# Reading a Glutamine-Rich Face: A Minibinder Against a DRBM Domain

The target is a DRBM domain-containing protein from Tulasnella calospora, a member of a family best known for binding double-stranded RNA. The site poses a mixed chemical problem. One target helix offers a greasy patch, F7 and M8 beside H11, then runs into polar N12, Q14 and Q15 and basic K16. A second helix adds K66, Q67 and R70. A binder must bury the nonpolar part, satisfy the glutamines and answer the positive charges, all on one surface.

The binder is a 93-residue minibinder that meets this site with two helices and the loop between them. Everything below, structures and outcomes alike, is computed; no effect described here has been measured at the bench.

Target sequence: MEGQRFFMTMHNMQQKQIIMYREEQHERGPSNAPEWEIWIHVSAVNTTLGYNNIANQSFWQRASQKQQARDLVARQVLLALGVNPYEIQ

Starting binder: SENYSPEIKAEIKEILENQLSSIPEFIELEKGEDVSVEPSRNSTIQFFYQIKSDLKDDEGVDAEIFDEIAEEFKGASAQEMADILEKYLKKLQ

In silico complex, binder last:
């Protein structure tokens, strides 16, 4: 599932305690054609590792699939951290 | 080894393999002074719940395997987490 690589990268960074965040979800539109709005609220970044300090910043994205919306917002978070999301595994 | 379509099964395998590959870094966290693996384990448990929720909402798939893994992860050491992931990967063969 290629559409999850940014989210999986962001999750792996949280597992390593590089970043802390919480997610907020909103379902929009009619139930038979939902649009998902996913928010990521960053609470902390390990500042000793050289990442941009985006603590207390929030990011959001929308997509027709929840997984896609989450992956798009994860991309924004990675870029804000100063990470090239296309070069991270 | 379940009712999952081949595409969904491959997706679940990819997710579990990714999580298994992260275990060496969990072991490094356990070596750190005053560092607990518990926050990292808890975030992984929540990740599995999020993936299950995504599969249900986006694909209509009830991936109970993630509930089972999350339950087994509670209180697990880093090595136990690896053993659990390998067990479920074998079941998906």
């Amino acid at each position: 599932m290629e559409g999850q690589r940014f989210f999986m990268t962001m999750h792996n960074m949280q597992q390593k305690q590089i970043i802390m965040y919480r997610e907020e979800q909103h379902e929009r539109g009619p139930s038979n054609a939902p649009e998902w709005e996913i928010w990521i609220h960053v609470s902390a970044v390990n500042t000793t590792l050289g990442y941009n300090n985006i603590a207390n910043q929030s990011f959001w994205q929308r997509a027709s699939q929840k997984q896609q919306a989450r992956d798009l917002v994860a991309r924004q978070v990675l870029l804000a951290l100063g990470v090239n999301p296309y070069e991270i595994q | 080894s379940e009712n999952y379509s081949p595409e969904i099964k491959a997706e679940i395998k990819e997710i579990l393999e990714n999580q298994l590959s992260s275990i060496p870094e969990f072991i490094e966290l356990e070596k750190g002074e005053d560092v607990s693996v518990e926050p990292s384990r808890n975030s992984t448990i929540q990740f599995f719940y999020q993936i299950k929720s995504d599969l249900k909402d986006d694909e209509g798939v009830d991936a109970e395997i993630f509930d089972e893994i999350a339950e087994e992860f509670k209180g697990a050491s880093a090595q136990e987490m690896a053993d659990i992931l390998e067990k479920y990967l074998k079941k998906l063969q």

In this parent, helix 1 of the binder runs along the target's M1, M8 and glutamine stretch, while helix 2 carries F47 to the greasy patch and a series of aspartates to K66 and R70. Each mutant below is compared with the parent of the moment, which changes only when a mutant is predicted to bind better.

## The glutamine stretch and its neighbors

The first mutant is Q19M + S43D, one edit in each binder helix. Its binding call is far weaker than the parent's, as predicted. In the parent, Q19 hydrogen-bonds to the target's H11, N12 and Q15, and S43 packs against Q14. The mutant's predicted placement is too uncertain to read new contacts. A likely reason is that methionine cannot replace glutamine's hydrogen bonds, though S43D may contribute.

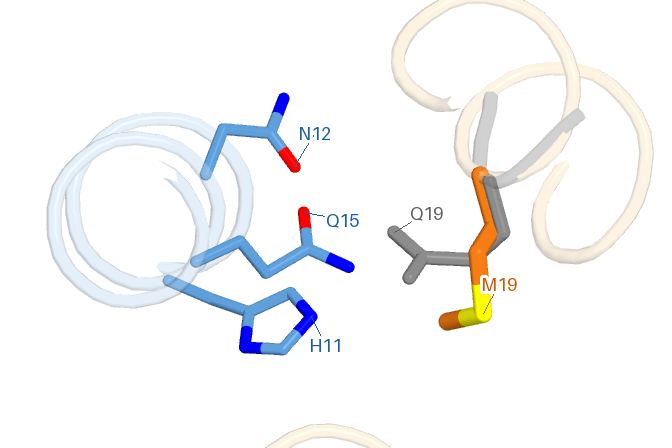
Close-up of Q19M laid onto the earlier design's pose, with the old side chain in gray, the new one in orange and the target's H11, N12 and Q15 in blue. Throughout, dashed lines are the polar contacts of just the one model drawn; the description keeps to bonds found in a majority of the models.

Next comes L29T + Q50Y + D54Y, flagged as probably much looser than the parent. Binder L29 only grazes the target's Q15 and Q17, Q50 hydrogen-bonds to E23, and D54 packs on K66 and Q67 while forming salt bridges with K66 and R70. No reliable pose emerges for the mutant. Tyrosine carries no negative charge to pair with K66 and R70, which may explain much of the loss, but the three edits cannot be separated.

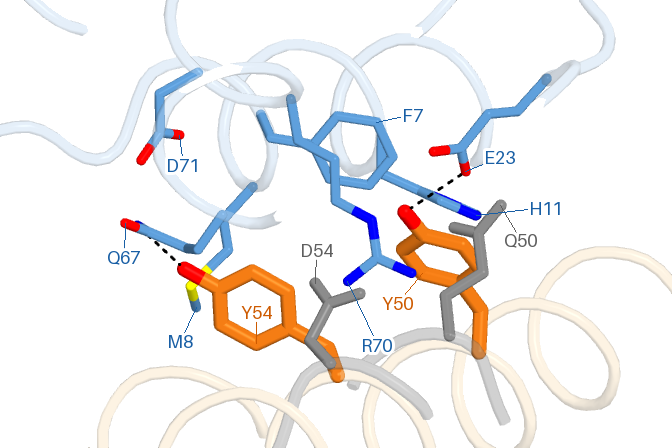
Close-up of Q50Y and D54Y, with the target's F7, M8, H11, E23, Q67, R70 and D71.

N18D + S40M is predicted to be a much worse binder than the parent. N18, in helix 1, packs on the target's M8; S40, at the start of helix 2, packs on Q15 and hydrogen-bonds to that residue's backbone and to Q17. The mutant's interface cannot be modelled with confidence. One plausible cause is the charge that aspartate brings beside nonpolar M8, with the share due to S40M unknown.

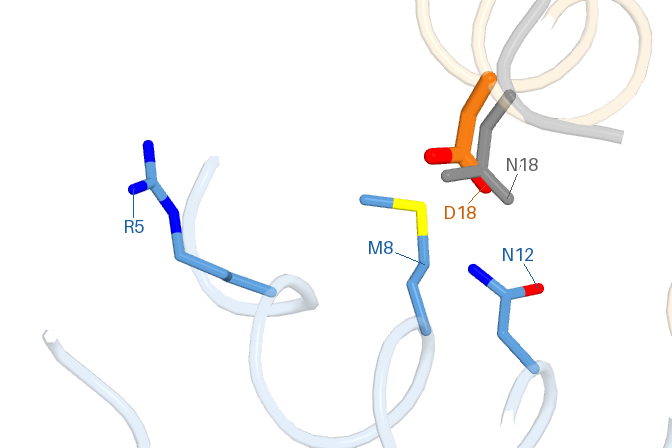
Close-up of N18D, with the target's R5, M8 and N12.

## The greasy patch

With F47N, predicted binding weakens drastically. F47 sits in helix 2 and packs on the target's F7, M8 and H11. The prediction loses its grip on where the mutant sits, so there are no new contacts to compare. Since this is a single edit, the loss belongs to it: small, polar asparagine probably cannot fill the space of an aromatic ring against nonpolar neighbors.

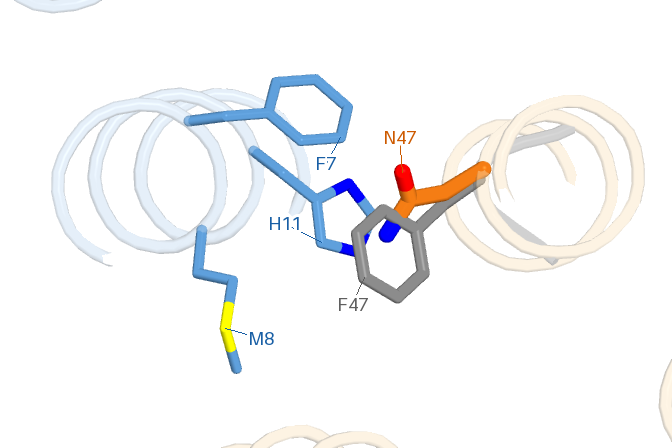
Close-up of F47N laid onto the earlier design's pose, with the target's F7, M8 and H11.

The pair F26W + I51L gets a binding call far below the parent's, again by prediction. F26, in helix 1, packs on the target's Q15, while I51, in helix 2, lightly touches Q4 and F7. Both edits keep a nonpolar side chain, yet the mutant has no dependable pose. Tryptophan's larger bulk may not fit beside Q15, but the contacts do not settle which edit does the harm.

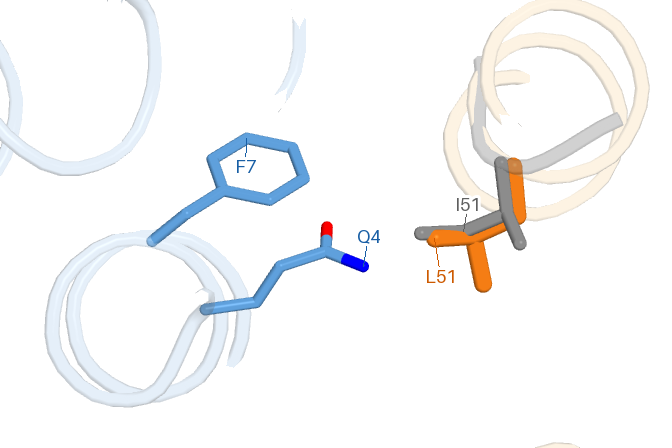
Close-up of I51L, with the target's Q4 and F7.

## The loop between the helices

S36D, a single edit in the binder's loop, is flagged as probably much tighter than the parent, and it becomes the new parent. The backbone of residue 36 hydrogen-bonds to the target's Q17 before and after. Elsewhere in the binder, L29 now packs on K16, T44 on H11 and I51 on F7, while D54 loses its salt bridge with K66. The new side chain makes no target contact of its own, so the contacts do not explain directly why an acid helps here.

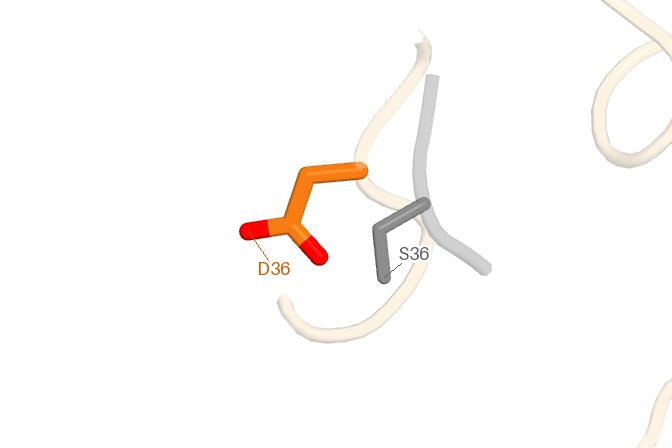
Close-up of S36D in the binder's loop, where no target residue is close enough to be drawn.

D36E + D58Q is predicted to be a much worse binder than this parent. D36 contributes its backbone hydrogen bond to Q17; D58, in helix 2, packs on the target's Q65 and K66, and its side chain hydrogen-bonds to the backbone of K66 and Q67. None of this can be traced reliably in the mutant. Glutamine gives up the negative charge next to K66, a likely cost, while the extra length of E36 remains a second suspect.

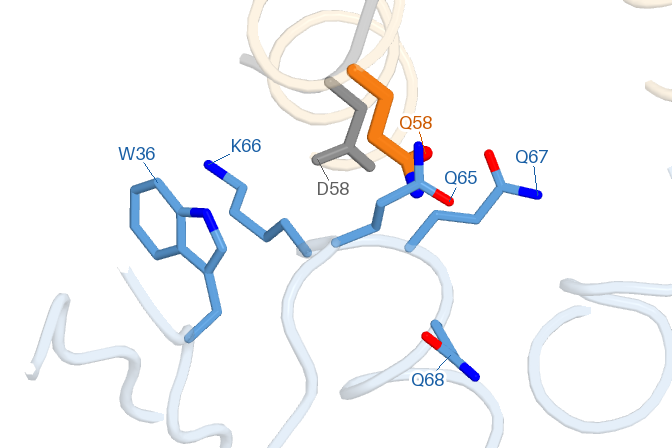
Close-up of D58Q laid onto the earlier design's pose, with the target's W36, Q65, K66, Q67 and Q68.

## Both helices against M1, F7 and K16

With E14I + F47G + E59D, binding is predicted to weaken severely. In the parent, E14 packs on the target's M1, F47 fills the patch of F7, M8 and H11, and E59 merely brushes Q65. The mutant's pose is again untrustworthy. Glycine has no side chain to cover that nonpolar patch, which is the simplest explanation, though the edits were made together.

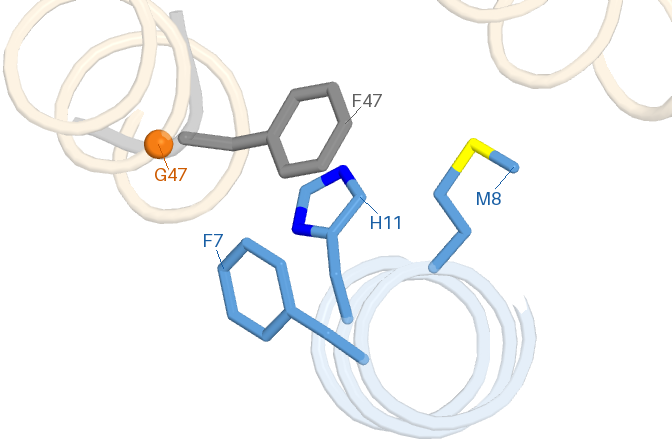
Close-up of F47G laid onto the earlier design's pose, with the target's F7, M8 and H11.

E25T draws a predicted binding call far weaker than the parent's. E25, in helix 1, both packs on the target's K16 and forms a salt bridge with it; T25 keeps only the packing. L29 also loses its packing on K16 and Q17, and T44 its packing on H11, while D54 regains a salt bridge with K66. Threonine has no charge to offer lysine, probably the root of the loss, and the regained salt bridge does not make up for it.

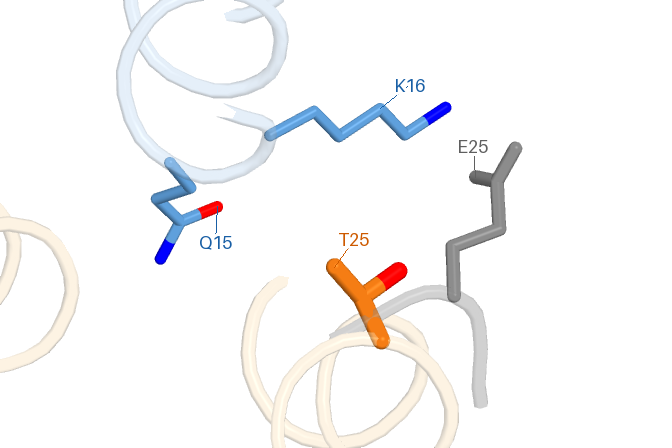
Close-up of E25T, with the target's Q15 and K16.

K13I + E33Q + Y49K is flagged as probably looser than the parent, a plain loss rather than a drastic one. These residues lie in helix 1, the loop and helix 2, and none has a steady target contact before or after. The interface therefore gives no reason for the result. It may come from the binder itself, but nothing here shows that.

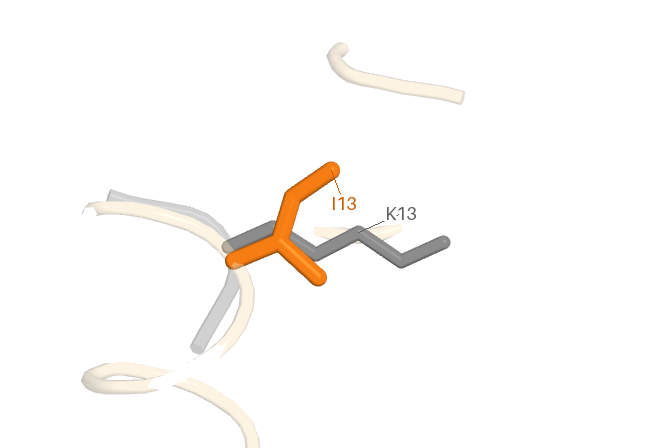
Close-up of K13I in helix 1, where no target residue is close enough to be drawn.

## The edge near Q4 and Q67

E11Q + E59Y is predicted to be a better binder than the parent and replaces it. E11, in helix 1, packs on the target's M1, whereas Q11 hydrogen-bonds to Q4 and Q67. At the other end of the interface, in helix 2, E59 only skims Q65, whereas Y59 hydrogen-bonds to Q67. Both edits swap a charged side chain for a neutral one that can still hydrogen-bond, which plausibly suits a glutamine-lined edge. Their separate shares are unknown.

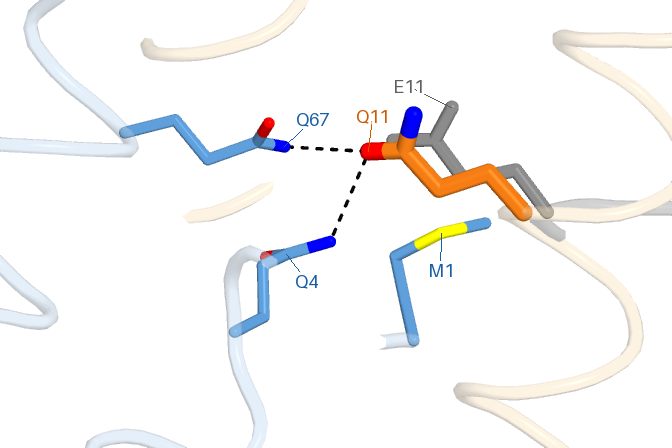
Close-up of E11Q, with the target's M1, Q4 and Q67.

With T44I + Q50N + I51F, all in helix 2, binding is predicted to weaken heavily. T44 packs on the target's H11 and hydrogen-bonds to Q15; I44 only packs on Q15. Q50 and I51 both pack on F7, but N50 makes just passing contact and F51 has no steady contact at all. Helix 1 suffers too: Q19 loses its hydrogen bond to N12, and F26 and L29 lose their packing on Q15 and K16. S22 gains a backbone hydrogen bond to Q15. Shorter N50 and bulkier F51 both seem to fit F7 poorly, though no single edit can be blamed.

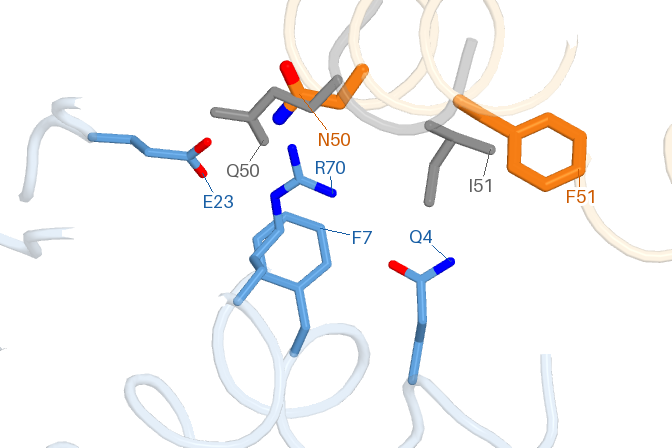
Close-up of Q50N and I51F, with the target's Q4, F7, E23 and R70.

## Helix 2 from the greasy patch to the basic edge

F47Q, on its own, has a predicted binding call far below the parent's. The parent's phenylalanine packs on F7, M8 and H11; the mutant has no pose firm enough to compare. Glutamine is longer than asparagine but just as polar, so length alone does not appear to rescue this position. What is missing is probably a nonpolar, aromatic surface.

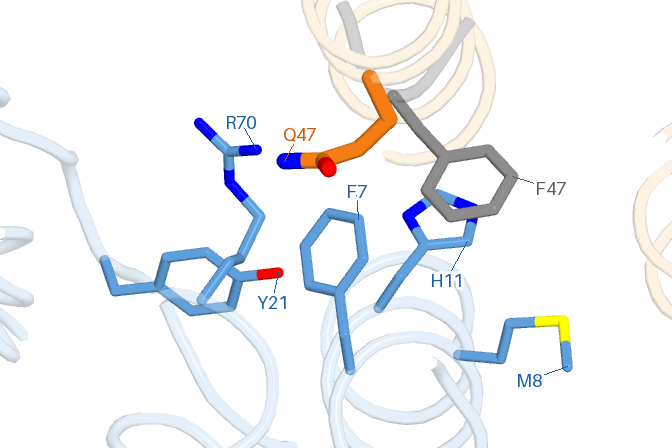
Close-up of F47Q laid onto the earlier design's pose, with the target's F7, M8, H11, Y21 and R70.

S40H + I51S + D58N is flagged as probably far looser than the parent. S40 packs on and hydrogen-bonds around Q15 and Q17, I51 packs on F7, and D58 holds Q65, K66 and the backbone of K66 and Q67. Where these contacts go in the mutant is unclear. Serine gives F7 less nonpolar surface and asparagine gives K66 no charge; either could contribute.

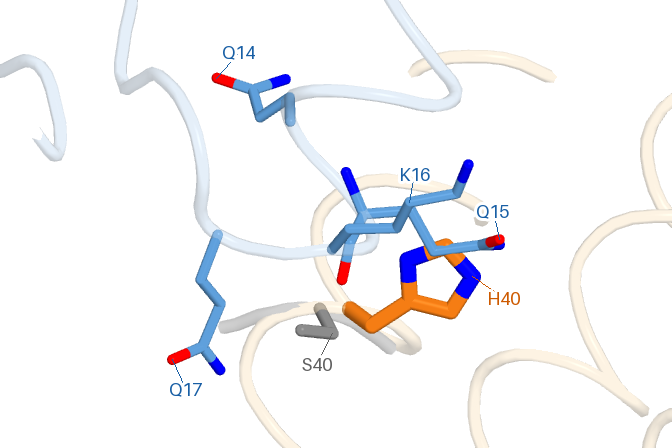
Close-up of S40H laid onto the earlier design's pose, with the target's Q14, Q15, K16 and Q17.

F26T + F47T + D57F is predicted to be a much worse binder. The parent uses F26 against the target's Q15, F47 against F7, M8 and H11, and D57 against W36 and K66, with a salt bridge to K66. The mutant cannot be placed confidently. It removes two aromatic rings and one negative charge, and any of these losses could matter.

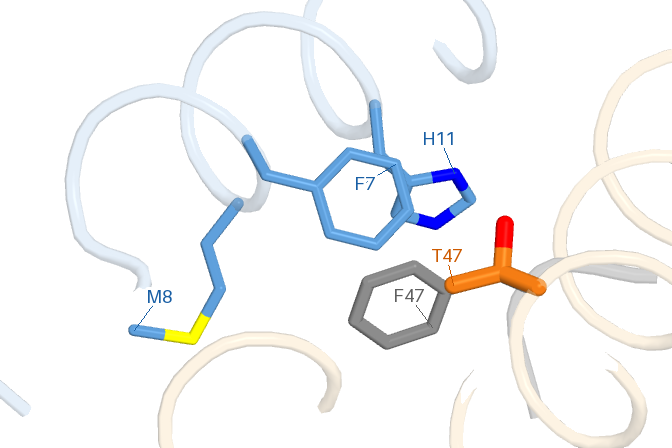
Close-up of F47T laid onto the earlier design's pose, with the target's F7, M8 and H11.

With E14I + D54I, predicted binding falls steeply. The side chain of E14 hydrogen-bonds to the backbone of the target's M1 and packs on M1 and M8; D54 packs on K66 and Q67 and forms a salt bridge with R70. The mutant's contacts cannot be read. Isoleucine can neither hydrogen-bond through its side chain nor pair with arginine, so both edits probably cost something.

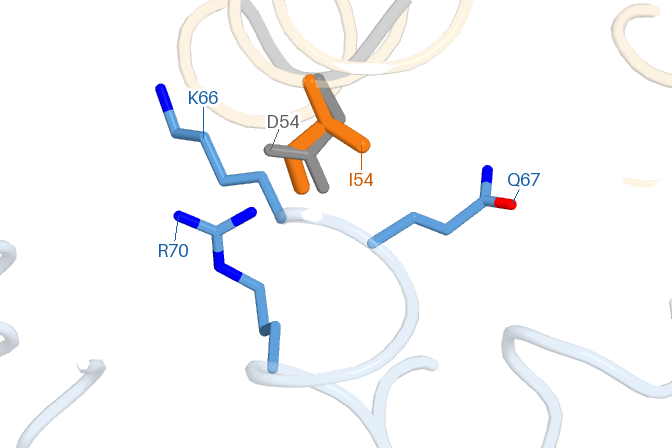
Close-up of D54I laid onto the earlier design's pose, with the target's K66, Q67 and R70.

## The start of helix 2 and the far end of helix 1

K9L + P39I + S40G receives a predicted binding call better than the parent's, and all three edits are carried forward. L9, like K9, has no steady target contact. I39 packs on the target's Q17, which P39 does not reach. G40 gives up the hydrogen bonds of S40 and only grazes Q15 and Q17. Elsewhere, S22 gains packing and a hydrogen bond at N12 and V35 packs on K16, while L29 loses Q17. The new packing may outweigh the lost hydrogen bonds, but the trio cannot be divided.

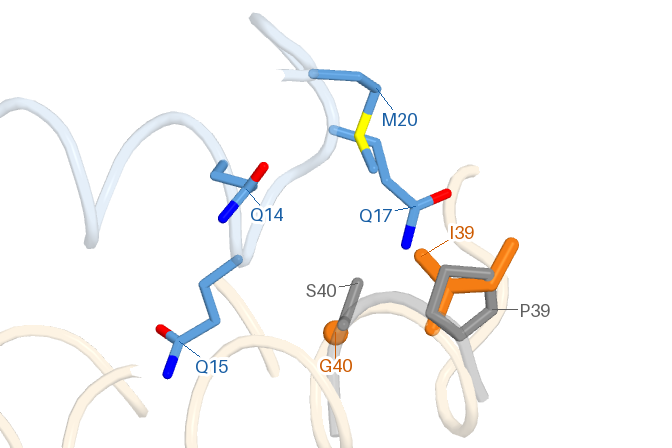
Close-up of S40G and P39I, with the target's Q14, Q15, Q17 and M20.

Q11V + S53T is flagged as probably much looser than the parent. Q11 hydrogen-bonds to the target's Q4 and Q67; V11 packs on M1 instead. T53 keeps the hydrogen bond that S53 makes to K66. S22 loses its hydrogen bond to N12, and D54 gains a salt bridge with K66. Valine's inability to hydrogen-bond through its side chain is the likelier cause, since position 53 keeps its contact, but the two edits were not tested apart.

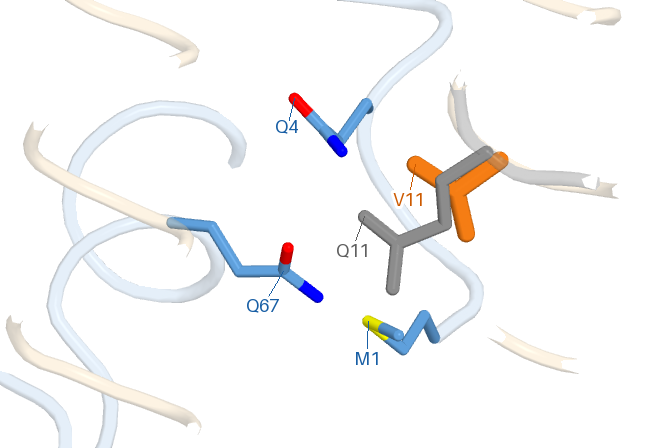
Close-up of Q11V, with the target's M1, Q4 and Q67.

## The resulting interface

The best design overall is the parent that the Q11V + S53T mutant fails to displace. It carries K9L, E11Q, S36D, P39I, S40G and E59Y, and is predicted to bind far better than the starting binder.

Final binder: SENYSPEILAQIKEILENQLSSIPEFIELEKGEDVDVEIGRNSTIQFFYQIKSDLKDDYGVDAEIFDEIAEEFKGASAQEMADILEKYLKKLQ

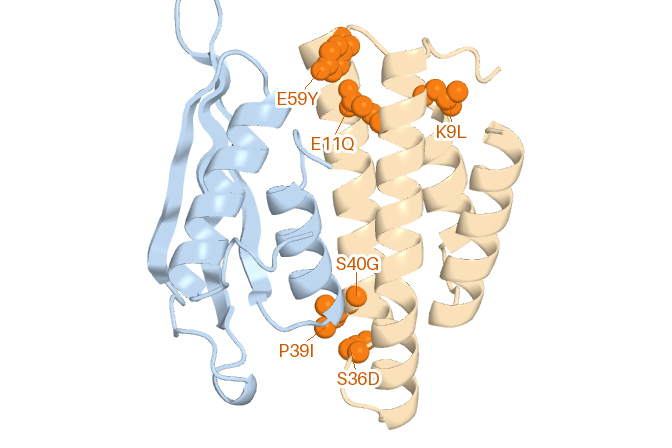
The whole final complex, with the target in pale blue, the binder in pale orange and the side chains that differ from the start shown as orange spheres.

## What this target wants from a binder

The predictions favor a phenylalanine at binder position 47 above all. It covers F7, M8 and H11, and asparagine or glutamine there is costly even as a lone edit; glycine and threonine also appear only in failing mutants. Nearby, the predictions favor keeping I51 against F7, although its replacements were always tested in company.

For the basic residues, they favor acids. E25 opposite K16 has the clearest support, because losing its charge alone is costly. D54, D57 and D58 around K66 and R70 look similarly valuable, but every edit to them came with others. An extra salt bridge at K66 is no substitute for losses elsewhere.

For the glutamines, the predictions favor neutral side chains that hydrogen-bond: Q19 toward H11, N12 and Q15, and Q11 with Y59 toward Q4 and Q67. A nonpolar replacement at 19 or 11 coincides with a large loss, again in combination. Position 40 is more forgiving, since glycine is accepted alongside I39 and L9, while methionine and histidine appear only in failing combinations.

In the loop, aspartate at 36 is favored on its own evidence, even though its contacts do not say why; whether glutamate could serve there remains open. Finally, residues that never touch the target are not automatically free to change, as the K13I + E33Q + Y49K mutant suggests.